# Reading a minibinder interface, one mutation at a time

The target is a lipocalin/cytosolic fatty-acid binding domain-containing protein from *Cyprideis torosa*; the sequence shown may be one domain of it. Every structure and every outcome below is a model's prediction, and none has been tested in the laboratory.

Target sequence: MGSSQLQGTWKLHSSENFEDYLKATTTGYDFCAAGRSTKDHDAKAELTITEKDGEWTILMQKKGDRHELKFRIGEEFQEVNPVTGQGIQSIVTEEDGKLTQIQRGIGKNGEDATIVREIDSNGKLLVTLSVGDVTARRIYTVA

Starting binder, the first reference: MSELALNPRAKAYLERNFPGHARRYFEAVRAGDDETADEEFEDLLDLIMANGMLAGSLLDYLVEYRREMRQ

Predicted complex (target, then binder):
């Protein structure tokens, strides 16, 4: 039951290098929010990952607001840049209990971004985000 | 008059997907209520960055919106 262990409700515990990752994408985070790490905020959004009948849902919730991503393994889907409205092609594959998402062409130099979601040896959700030579890590614990 | 700060698509997206937080943020910014604006921004930051991937430019929008409204 490799990737099924990703399912659950998670809260962000730590984040490394995420601002540099965002700055390396065309969805860019260029402004003075630097240093406002999510580590400083006690009331984190909850990340809920579920799978039913082959459809995966990654849901973010806080105080009644919600946002979700839905996909099927191996099937391309379109995400929308909320600022420009441009479609971004994505695909998620599974290997060894890990889900790897590729977002095509969101790097500032046209690079694809890779997001790997996996369970680490301590039972935590590790999310690794890479674009170009920039790598960020976000660790979630069971909520 | 930043074009990012006047982006109606970004504003509409926030209002559609995060209606509670977005409304309170925009109202607080217009009223000069920095304490509330900071609180709602942190909540939006958490929601947006937890998705991780496509919403980072919304954070740029929120910052630019607030910066422009100080003028």
């Amino acid at each position: 039951m490799g990737s099924s262990q990703l399912q659950g409700t998670w809260k962000l515990h730590s984040s490394e290098n995420f601002e540099d990752y965002l700055k390396a994408t065309t969805t860019g985070y260029d402004f003075c929010a630097a240093g406002r790490s999510t580590k400083d905020h006690d009331a984190k959004a909850e990340l809920t990952i579920t799978e039913k009948d082959g459809e995966w849902t990654i849901l973010m919730q806080k105080k009644g607001d919600r946002h979700e991503l839905k996909f099927r393994i191996g099937e391309e889907f379109q995400e929308v840049n909320p600022v420009t409205g441009q479609g971004i092609q994505s695909i998620v594959t599974e290997e060894d209990g890990k889900l790897t998402q590729i977002q095509r062409g969101i790097g500032k130099n046209g690079e694809d971004a890779t997001i790997v979601r996996e369970i680490d040896s301590n039972g935590k959700l590790l999310v690794t985000l890479s674009v170009g030579d920039v790598t960020a890590r976000r660790i979630y614990t069971v909520a | 008059m930043s074009e990012l700060a006047l982006n109606p698509r970004a504003k509409a997206y926030l209002e559609r997907n995060f209606p509670g937080h977005a409304r309170r943020y925009f109202e607080a910014v217009r009223a000069g209520d920095d304490e509330t604006a900071d609180e709602e921004f942190e909540d939006l930051l958490d929601l947006i960055m937890a998705n991780g991937m496509l919403a980072g430019s919304l954070l740029d929008y929120l910052v630019e919106y607030r910066r422009e409204m100080r003028q």

## His21 to Asn

Q: Binder His21, in helix 2, packs on target Lys63 and Asp65 and hydrogen-bonds to Asp65 through both its side chain and its backbone. Would you be able to tell me whether His21 to Asn damages the interface between this binder and the target?

A: Yes, binding is predicted to suffer badly, so the reference stays. The model finds no reliable placement for the variant, so no new contacts can be read. Asn is polar too, but it is smaller and has no aromatic ring, which may be why it cannot stand in for His.

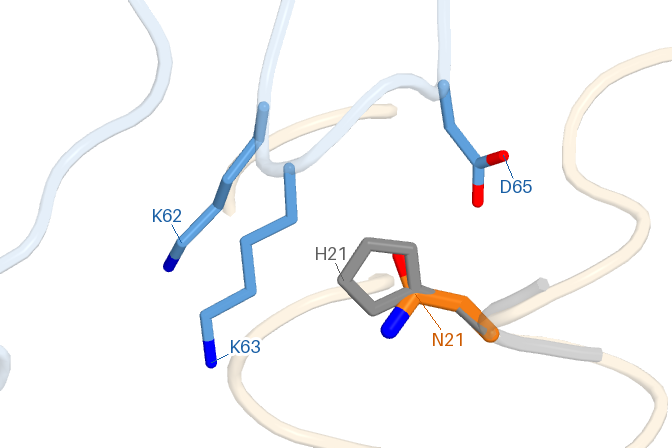
His21 to Asn, with the variant laid onto the earlier design's pose: old side chain gray, new one orange, target Lys62, Lys63 and Asp65 blue. Here and below, any dashes link polar atoms that lie close in one sampled model; the text counts only contacts that most of the models share.

## Pro19 to Leu, Phe41 to Lys, Glu42 to Met

Q: Binder Pro19, in helix 2, lies at the edge of target Asp65. Phe41 and Glu42, in helix 3, both pack on target Arg36. We would like to know, if possible, whether the variant with all three mutations should be considered a downgrade from the running best.

A: Yes, a downgrade by prediction, and the reference is kept. The new side chains have no dependable position. One possible reason is charge: Lys replaces Phe, and Met removes an acid, both beside a target arginine. The three mutations came together, so none can be blamed alone.

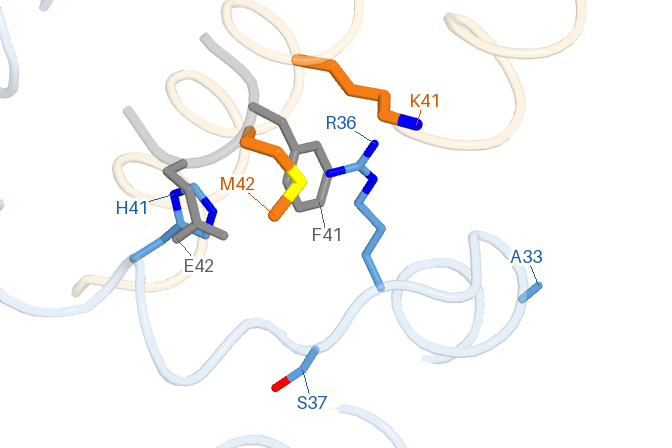
Phe41 to Lys and Glu42 to Met, with target Ala33, Arg36, Ser37 and His41.

## Leu59 to Phe

Q: Binder Leu59, in helix 4, packs on target Tyr29. Rank Leu59 to Phe against the running best: which is predicted to bind the target more strongly?

A: Neither; they look equivalent in the prediction, and the reference does not change. Phe59 still packs on target Tyr29 and adds Leu22. Both side chains are nonpolar, which probably explains why the swap is tolerated.

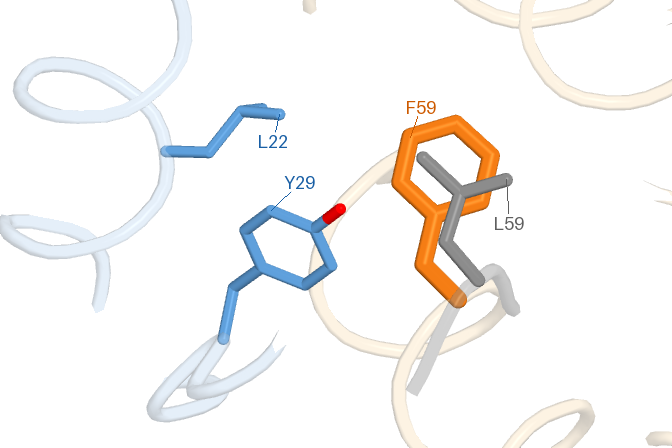
Leu59 to Phe, with target Leu22 and Tyr29.

## Ala10 to Arg

Q: Binder Ala10, in helix 1, packs on target Val83. Compare the Ala10 to Arg variant with the running best: which is predicted to bind the target more tightly?

A: The reference does, by a wide margin, and it stays. The variant's interface cannot be placed with any confidence. Arg is long and charged where a small nonpolar side chain sat against a valine, so crowding or poor polarity matching is a likely cause.

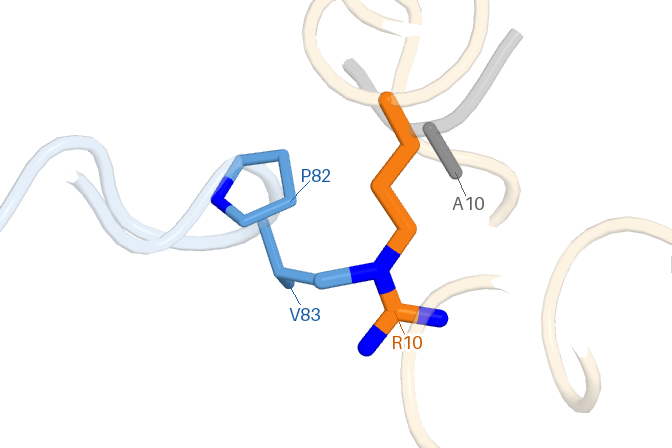
Ala10 to Arg, with target Pro82 and Val83.

## Gly56 to Leu

Q: Binder Gly56, in helix 4, just grazes target Leu22, Thr27, Gly28 and Tyr29. Does predicted binding survive Gly56 to Leu intact?

A: Yes, and it is predicted to improve, so this variant becomes the reference. Leu56 packs on target Thr25 and Thr26. Elsewhere, binder Leu45 gains target Phe18 and Leu22, and binder Asp46 gains a salt bridge with target Arg138. Contacts from binder Phe41, Leu59 and Asp60 to target Arg36 and Tyr29 are lost. The likely gain is nonpolar surface that glycine lacks.

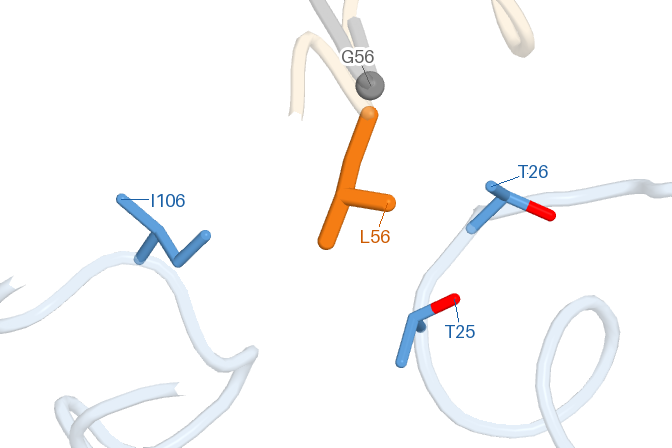
Gly56 to Leu, with the old binder laid onto the new pose and target Thr25, Thr26 and Ile106 drawn.

## Glu42 to Leu

Q: In the new reference, binder Glu42, in helix 3, packs on target Ser37. Is predicted binding to the target diminished in the Glu42 to Leu variant?

A: No, it is predicted to be undiminished, but it is no better either, and the reference stands. Leu42 packs on target Thr38 and His41. Nearby, binder Phe41 gains target Phe31, while binder Asp43 hydrogen-bonds to target His41 and packs on Lys63. The acid at position 42 seems dispensable here.

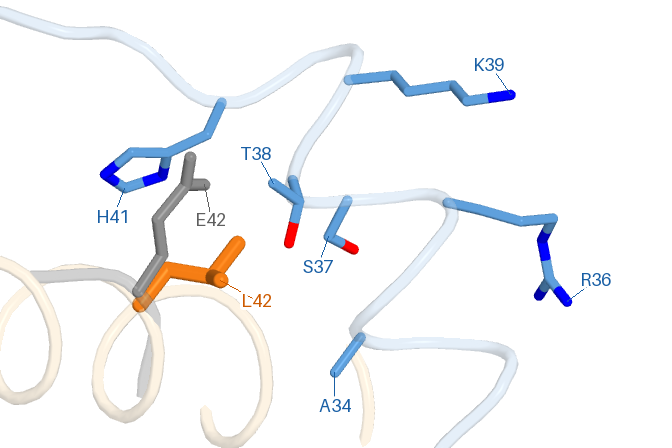
Glu42 to Leu, with target Ala34, Arg36, Ser37, Thr38, Lys39 and His41.

## Ser57 to Ile

Q: Binder Ser57, in helix 4, hydrogen-bonds to target Asn81 and packs on Val83. Would you be able to tell me whether Ser57 to Ile damages the predicted interface?

A: Yes, predicted binding suffers, and the reference holds its place. Ile57 packs on target Asn81, Pro82 and Val83, and binder Leu4 and Ala10 gain contacts with target Val83 and Pro82. Binder Arg9 loses Val83, and binder Leu45 loses Phe18. Ile's side chain cannot hydrogen-bond to Asn81, which may outweigh the added packing.

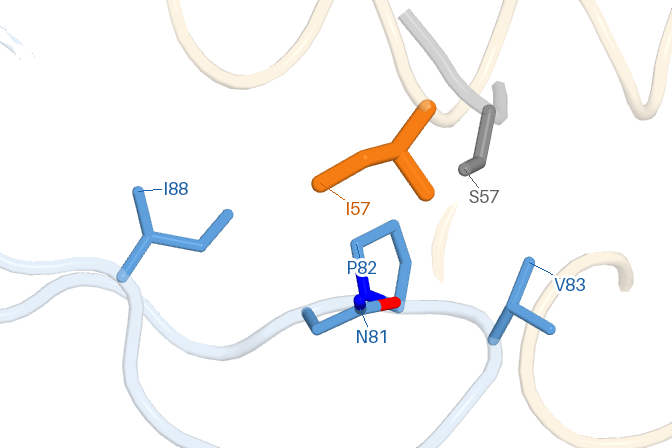
Ser57 to Ile, with target Asn81, Pro82, Val83 and Ile88.

## Phe18 to His, Leu47 to Phe, Ala50 to Gly

Q: Binder Phe18, in a loop, packs on target Asp65 and His67. In helix 3, binder Leu47 packs on target Met60, Gln61 and Lys62, and Ala50 packs on Met60 while its backbone hydrogen-bonds to Arg117. Should this triple variant be considered a downgrade from the running best?

A: Yes, a severe downgrade by prediction, so the reference remains. No trustworthy interface emerges to inspect. All three mutations change the size of a side chain in contact with the target, but the result cannot be divided among them.

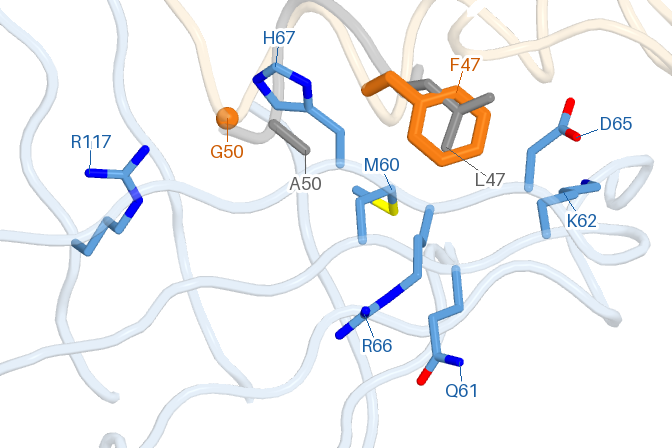
Leu47 to Phe and Ala50 to Gly, with target Met60, Gln61, Lys62, Asp65, Arg66, His67 and Arg117.

## Asp38 to Thr, Leu54 to Asn, Ser57 to Asp

Q: Binder Asp38, in helix 3, forms a salt bridge with target Arg36. In helix 4, binder Leu54 sits loosely near target Ile88, Gln103 and Ile106, and Ser57 hydrogen-bonds to Asn81 and packs on Val83. Rank this variant against the running best: which is predicted to bind more strongly?

A: The reference is predicted to bind more strongly, and it is retained. Thr38 packs on target Arg36 and Ser37 without the salt bridge. Asn54 packs on Ile88 and Ile106, and its backbone hydrogen-bonds to Glu79. Asp57 keeps the bond to Asn81. Losing the charge pair at Arg36 may contribute, but the mutations are not separated.

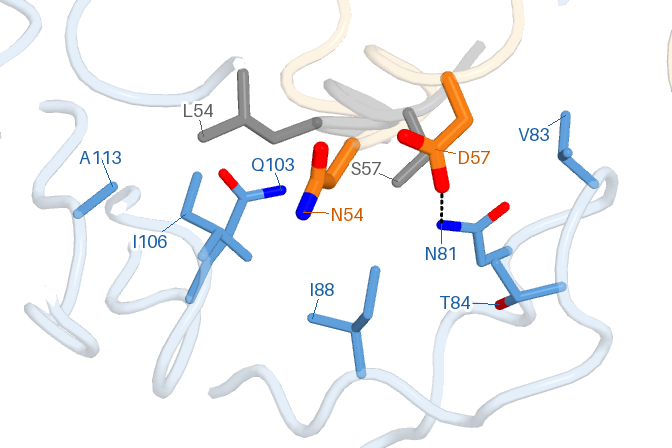
Leu54 to Asn and Ser57 to Asp, with target Asn81, Val83, Thr84, Ile88, Gln103, Ile106 and Ala113.

## Leu54 to Ala

Q: Here binder Leu54, loosely placed near target Ile88, Gln103 and Ile106, is changed by itself. Compare the Leu54 to Ala variant with the running best: which is predicted to bind the target more tightly?

A: Neither; the model rates them as equivalent, and the reference carries on. Ala54 packs on target Glu79, and binder Leu4 and Asn7 gain Val83 while binder Arg9 loses it. Leu54 was hardly engaged in this reference, so trimming it probably costs little.

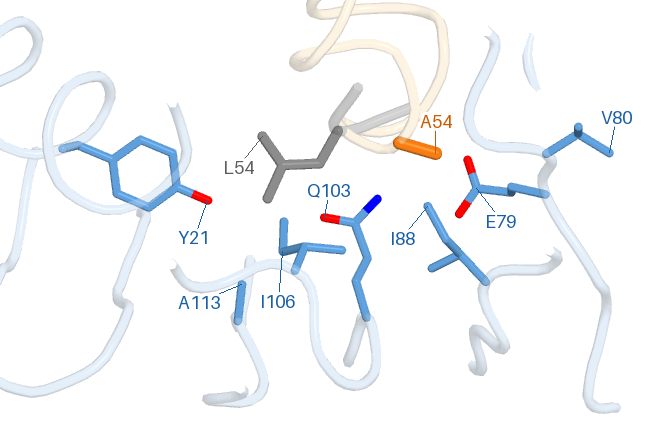
Leu54 to Ala, with target Tyr21, Glu79, Val80, Ile88, Gln103, Ile106 and Ala113.

## Leu47 to Tyr

Q: Binder Leu47, in helix 3, packs on target Met60, Gln61 and Lys62. Does predicted binding survive Leu47 to Tyr intact?

A: No, it is predicted to weaken greatly, and the reference is unchanged. The model cannot settle on a pose for the variant. Tyr is bulkier than Leu, so a lack of room is a reasonable guess.

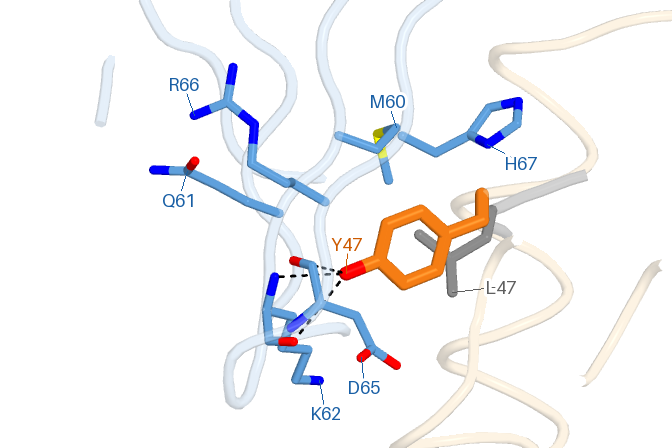
Leu47 to Tyr, with target Met60, Gln61, Lys62, Asp65, Arg66 and His67.

## Phe41 to Leu

Q: Binder Phe41, in helix 3, now packs on target Tyr29. Is predicted binding diminished in the Phe41 to Leu variant?

A: No; it is predicted to be enhanced, and this variant becomes the reference. Leu41 itself only skims target Tyr29 and Ala34. The pose shifts: binder Leu45 gains target Phe31, Asp46 gains Leu12, and the backbone of Ala10 bonds to that of Pro82. Binder Arg9 loses Val83, and Ser57 loses its hydrogen bond to Asn81. Leu's smaller size may permit the shift, though the contacts do not settle why it helps.

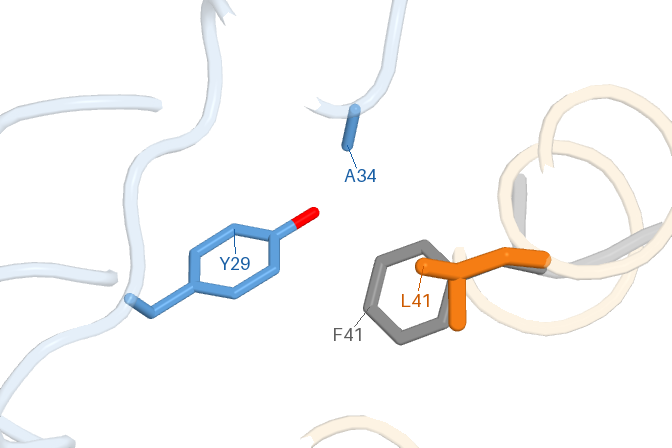
Phe41 to Leu, with target Tyr29 and Ala34.

## Ala10 to Gln, Asp43 to Ile, Ala50 to Asp

Q: Binder Ala10 packs on target Val83 and pairs backbone to backbone with Pro82. In helix 3, binder Asp43 forms salt bridges with target Lys62 and Lys63, and Ala50 packs on Met60 while its backbone bonds to Arg117. Do these three mutations damage the predicted interface?

A: Yes, predicted binding suffers heavily, and the reference survives. No credible pose is found. Ile cannot replace the negative charge that faces two lysines, a plausible part of the loss, but the other two mutations may matter as much.

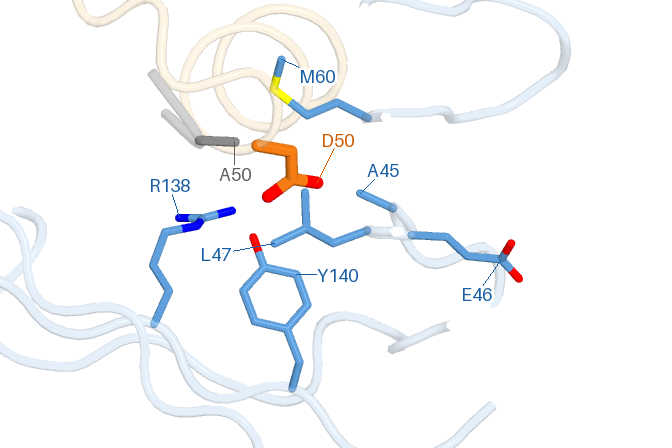
Ala50 to Asp, with the variant laid onto the earlier design's pose and target Ala45, Glu46, Leu47, Met60, Arg138 and Tyr140 drawn.

## Asn17 to Asp

Q: Binder Asn17, in helix 1, has only slight contact with target Arg66 and His67. Should the Asn17 to Asp variant be considered a downgrade from the running best?

A: Yes, a downgrade by prediction, so the reference is not replaced. Locally things look richer: Asp17 hydrogen-bonds to target His67, and its backbone bonds to that of Arg66. But the pose shifts, and binder Asn51 loses its hydrogen bonds to target Glu79 and Gln103. That loss may matter, though the contacts give no clear explanation.

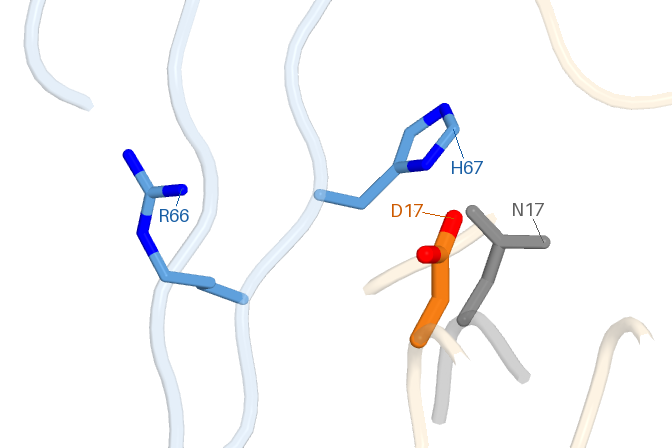
Asn17 to Asp, with target Arg66 and His67.

## Leu47 to Met

Q: Binder Leu47 still packs on target Met60, Gln61 and Lys62. Rank Leu47 to Met against the running best: which is predicted to bind more strongly?

A: Neither; the two are predicted to be about equal, and the reference stays. Met47 keeps all three neighbors and adds target Asp65, while binder Asp46 loses Leu12. Met and Leu are both nonpolar and similar in size, which fits the even result.

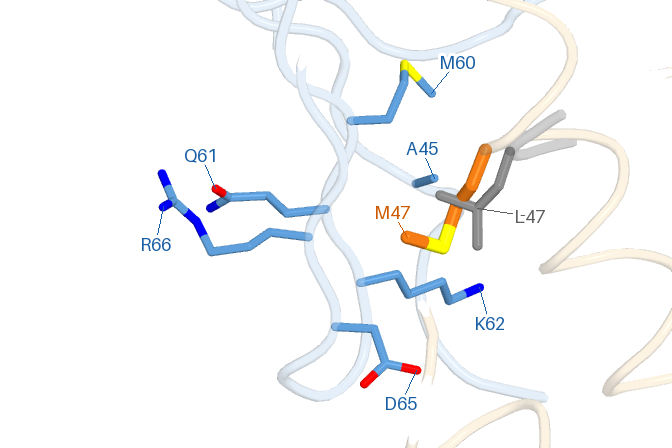
Leu47 to Met, with target Ala45, Met60, Gln61, Lys62, Asp65 and Arg66.

## Asp38 to Ala

Q: Binder Asp38, in helix 3, now has only faint contact with target Ala33 and Ala34. Compare the Asp38 to Ala variant with the running best: which is predicted to bind more tightly?

A: The reference does, by a large predicted margin, and it is kept. Ala38 packs on target Arg36 and Ser37, and binder Met53 and Leu54 gain contacts. However, the pose shifts and binder Ala10 loses both Val83 and its backbone bond to Pro82. Those losses fit the drop, but the contacts at position 38 do not explain its size.

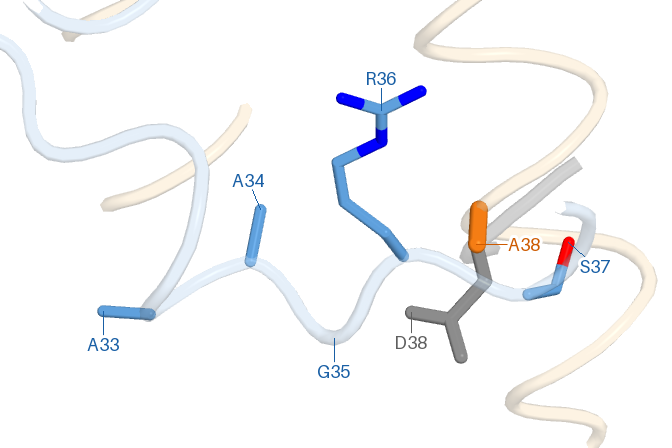
Asp38 to Ala, with target Ala33, Ala34, Gly35, Arg36 and Ser37.

## Glu42 to Leu, Asn51 to Pro, Met53 to Pro

Q: Binder Glu42 now forms a salt bridge with target Arg36. Asn51, in a loop, hydrogen-bonds to Glu79 and Gln103. Met53, in helix 4, packs on a group from Glu79 to Ile106, and its backbone bonds to Gln103. Does predicted binding survive these three mutations intact?

A: Yes, and it is predicted to improve, so this variant becomes the reference. Leu42 packs on target Phe31. Pro51 packs on His67 and Glu68, with backbone hydrogen bonds to Gln101 and Gln103. Pro53 packs on Tyr21, Ile106 and Ile115. Binder Tyr13 also gains a hydrogen bond to His67. Added nonpolar contact may help, but neither proline was tested alone.

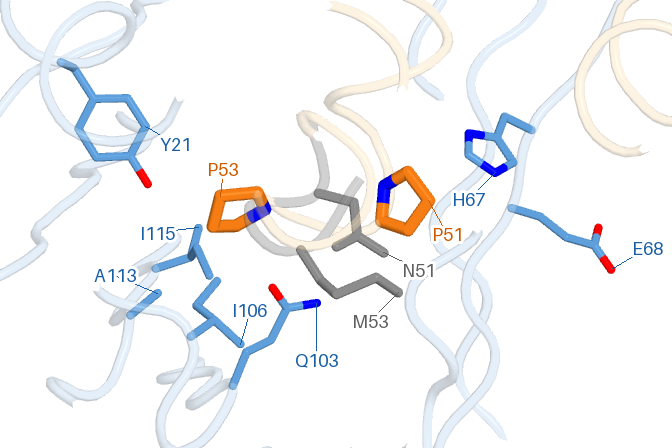
Asn51 to Pro and Met53 to Pro, with target Tyr21, His67, Glu68, Gln103, Ile106, Ala113 and Ile115.

## Pro51 to Ala, Leu54 to Ser, Ala55 to Pro

Q: Binder Pro51 has the contacts just described. Leu54 now packs firmly on target Glu79, Val80, Asn81, Ile88 and Ile106, with a backbone bond to Gln103, and Ala55 packs on Pro82. Is predicted binding diminished in this variant?

A: Yes, strongly diminished by prediction, and the reference stays. Ala51 packs only on target Leu69, Ser54 touches only Glu79, with a hydrogen bond, and Pro55 still packs on Pro82. Binder Tyr13 loses His67. Ser is smaller and more polar than Leu, which may cost packing, but the three effects are not separated.

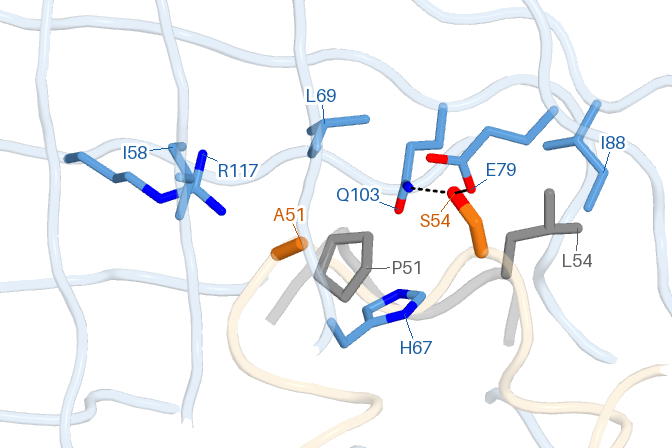
Pro51 to Ala and Leu54 to Ser, with target Ile58, His67, Leu69, Glu79, Ile88, Gln103 and Arg117.

## Tyr13 to Arg

Q: Binder Tyr13, in helix 1, hydrogen-bonds to target His67 and packs on His67 and Pro82. Does Tyr13 to Arg damage the predicted interface?

A: Yes, predicted binding suffers severely, and the reference is unchanged. Arg13 packs on target Pro82, Val83 and Thr84 and hydrogen-bonds to the backbone of Val83 and Thr84. The pose shifts, His67 is abandoned, and binder Asn7 and Arg9 lose contacts in the Pro82 to Gly85 stretch. Arg lacks the aromatic ring that lay against His67, a likely part of the loss.

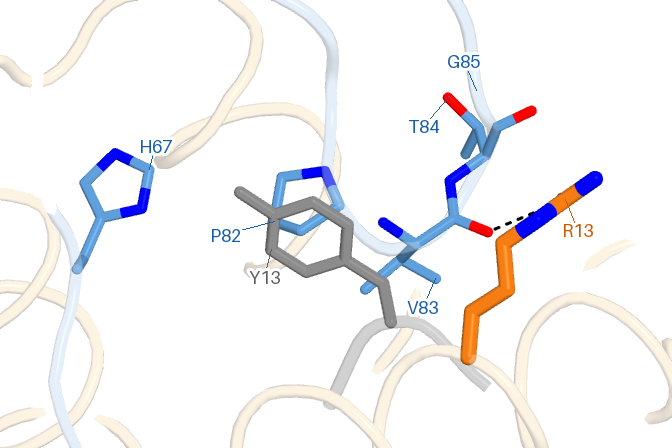
Tyr13 to Arg, with target His67, Pro82, Val83, Thr84 and Gly85.

## The overall best

The best design is the variant that brought in Leu42, Pro51 and Pro53, on top of the earlier Leu56 and Leu41. It is predicted to be far better than the starting binder.

Final binder: MSELALNPRAKAYLERNFPGHARRYFEAVRAGDDETADEELLDLLDLIMAPGPLALSLLDYLVEYRREMRQ

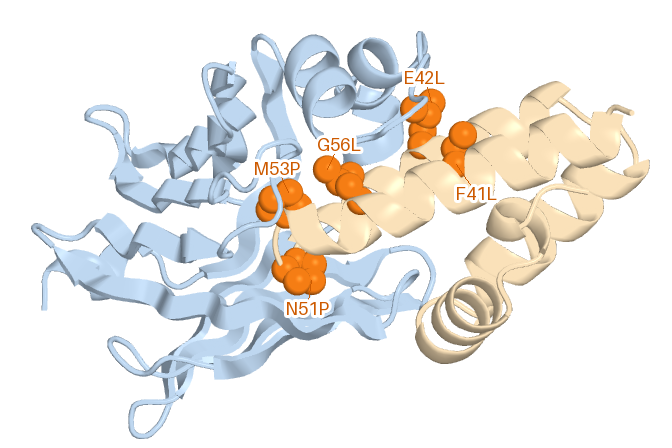
The whole final complex, with the target pale blue, the binder pale orange, and the side chains that differ from the start shown as orange spheres.

## What this target wants from a binder

The predictions favor a small nonpolar residue at position 10, against target Val83: Arg fails there alone, and Gln fails in company. Position 13 favors Tyr, which reaches His67 and Pro82, and position 21 favors His, beside Asp65.

Position 47 wants a flexible, nonpolar side chain of moderate size over target Met60, Gln61 and Lys62. Leu and Met serve equally, while Tyr fails, as does Phe in a combination. Asp43 faces two target lysines, so keeping its negative charge is sensible, though its loss was only seen alongside other changes.

Leu is favored at 56 and at 41. At 42, Leu is neutral alone and part of a successful trio. Pro51 and Pro53 belong to that same trio, so their separate value is unknown. Leu54 could be trimmed to Ala when it was loosely held, but it is well packed in the final design, and Ser there was part of a steep decline.

Ser57 is best left as it is: Ile is predicted to be worse, and Asp did not rescue a combination. Asp38 also looks worth keeping, for reasons the contacts do not show.

Above all, avoid bulk or charge at tight nonpolar spots, and do not judge a mutation by its local contacts alone. Asp17 and Arg13 both gained hydrogen bonds, yet both variants are predicted to bind less well.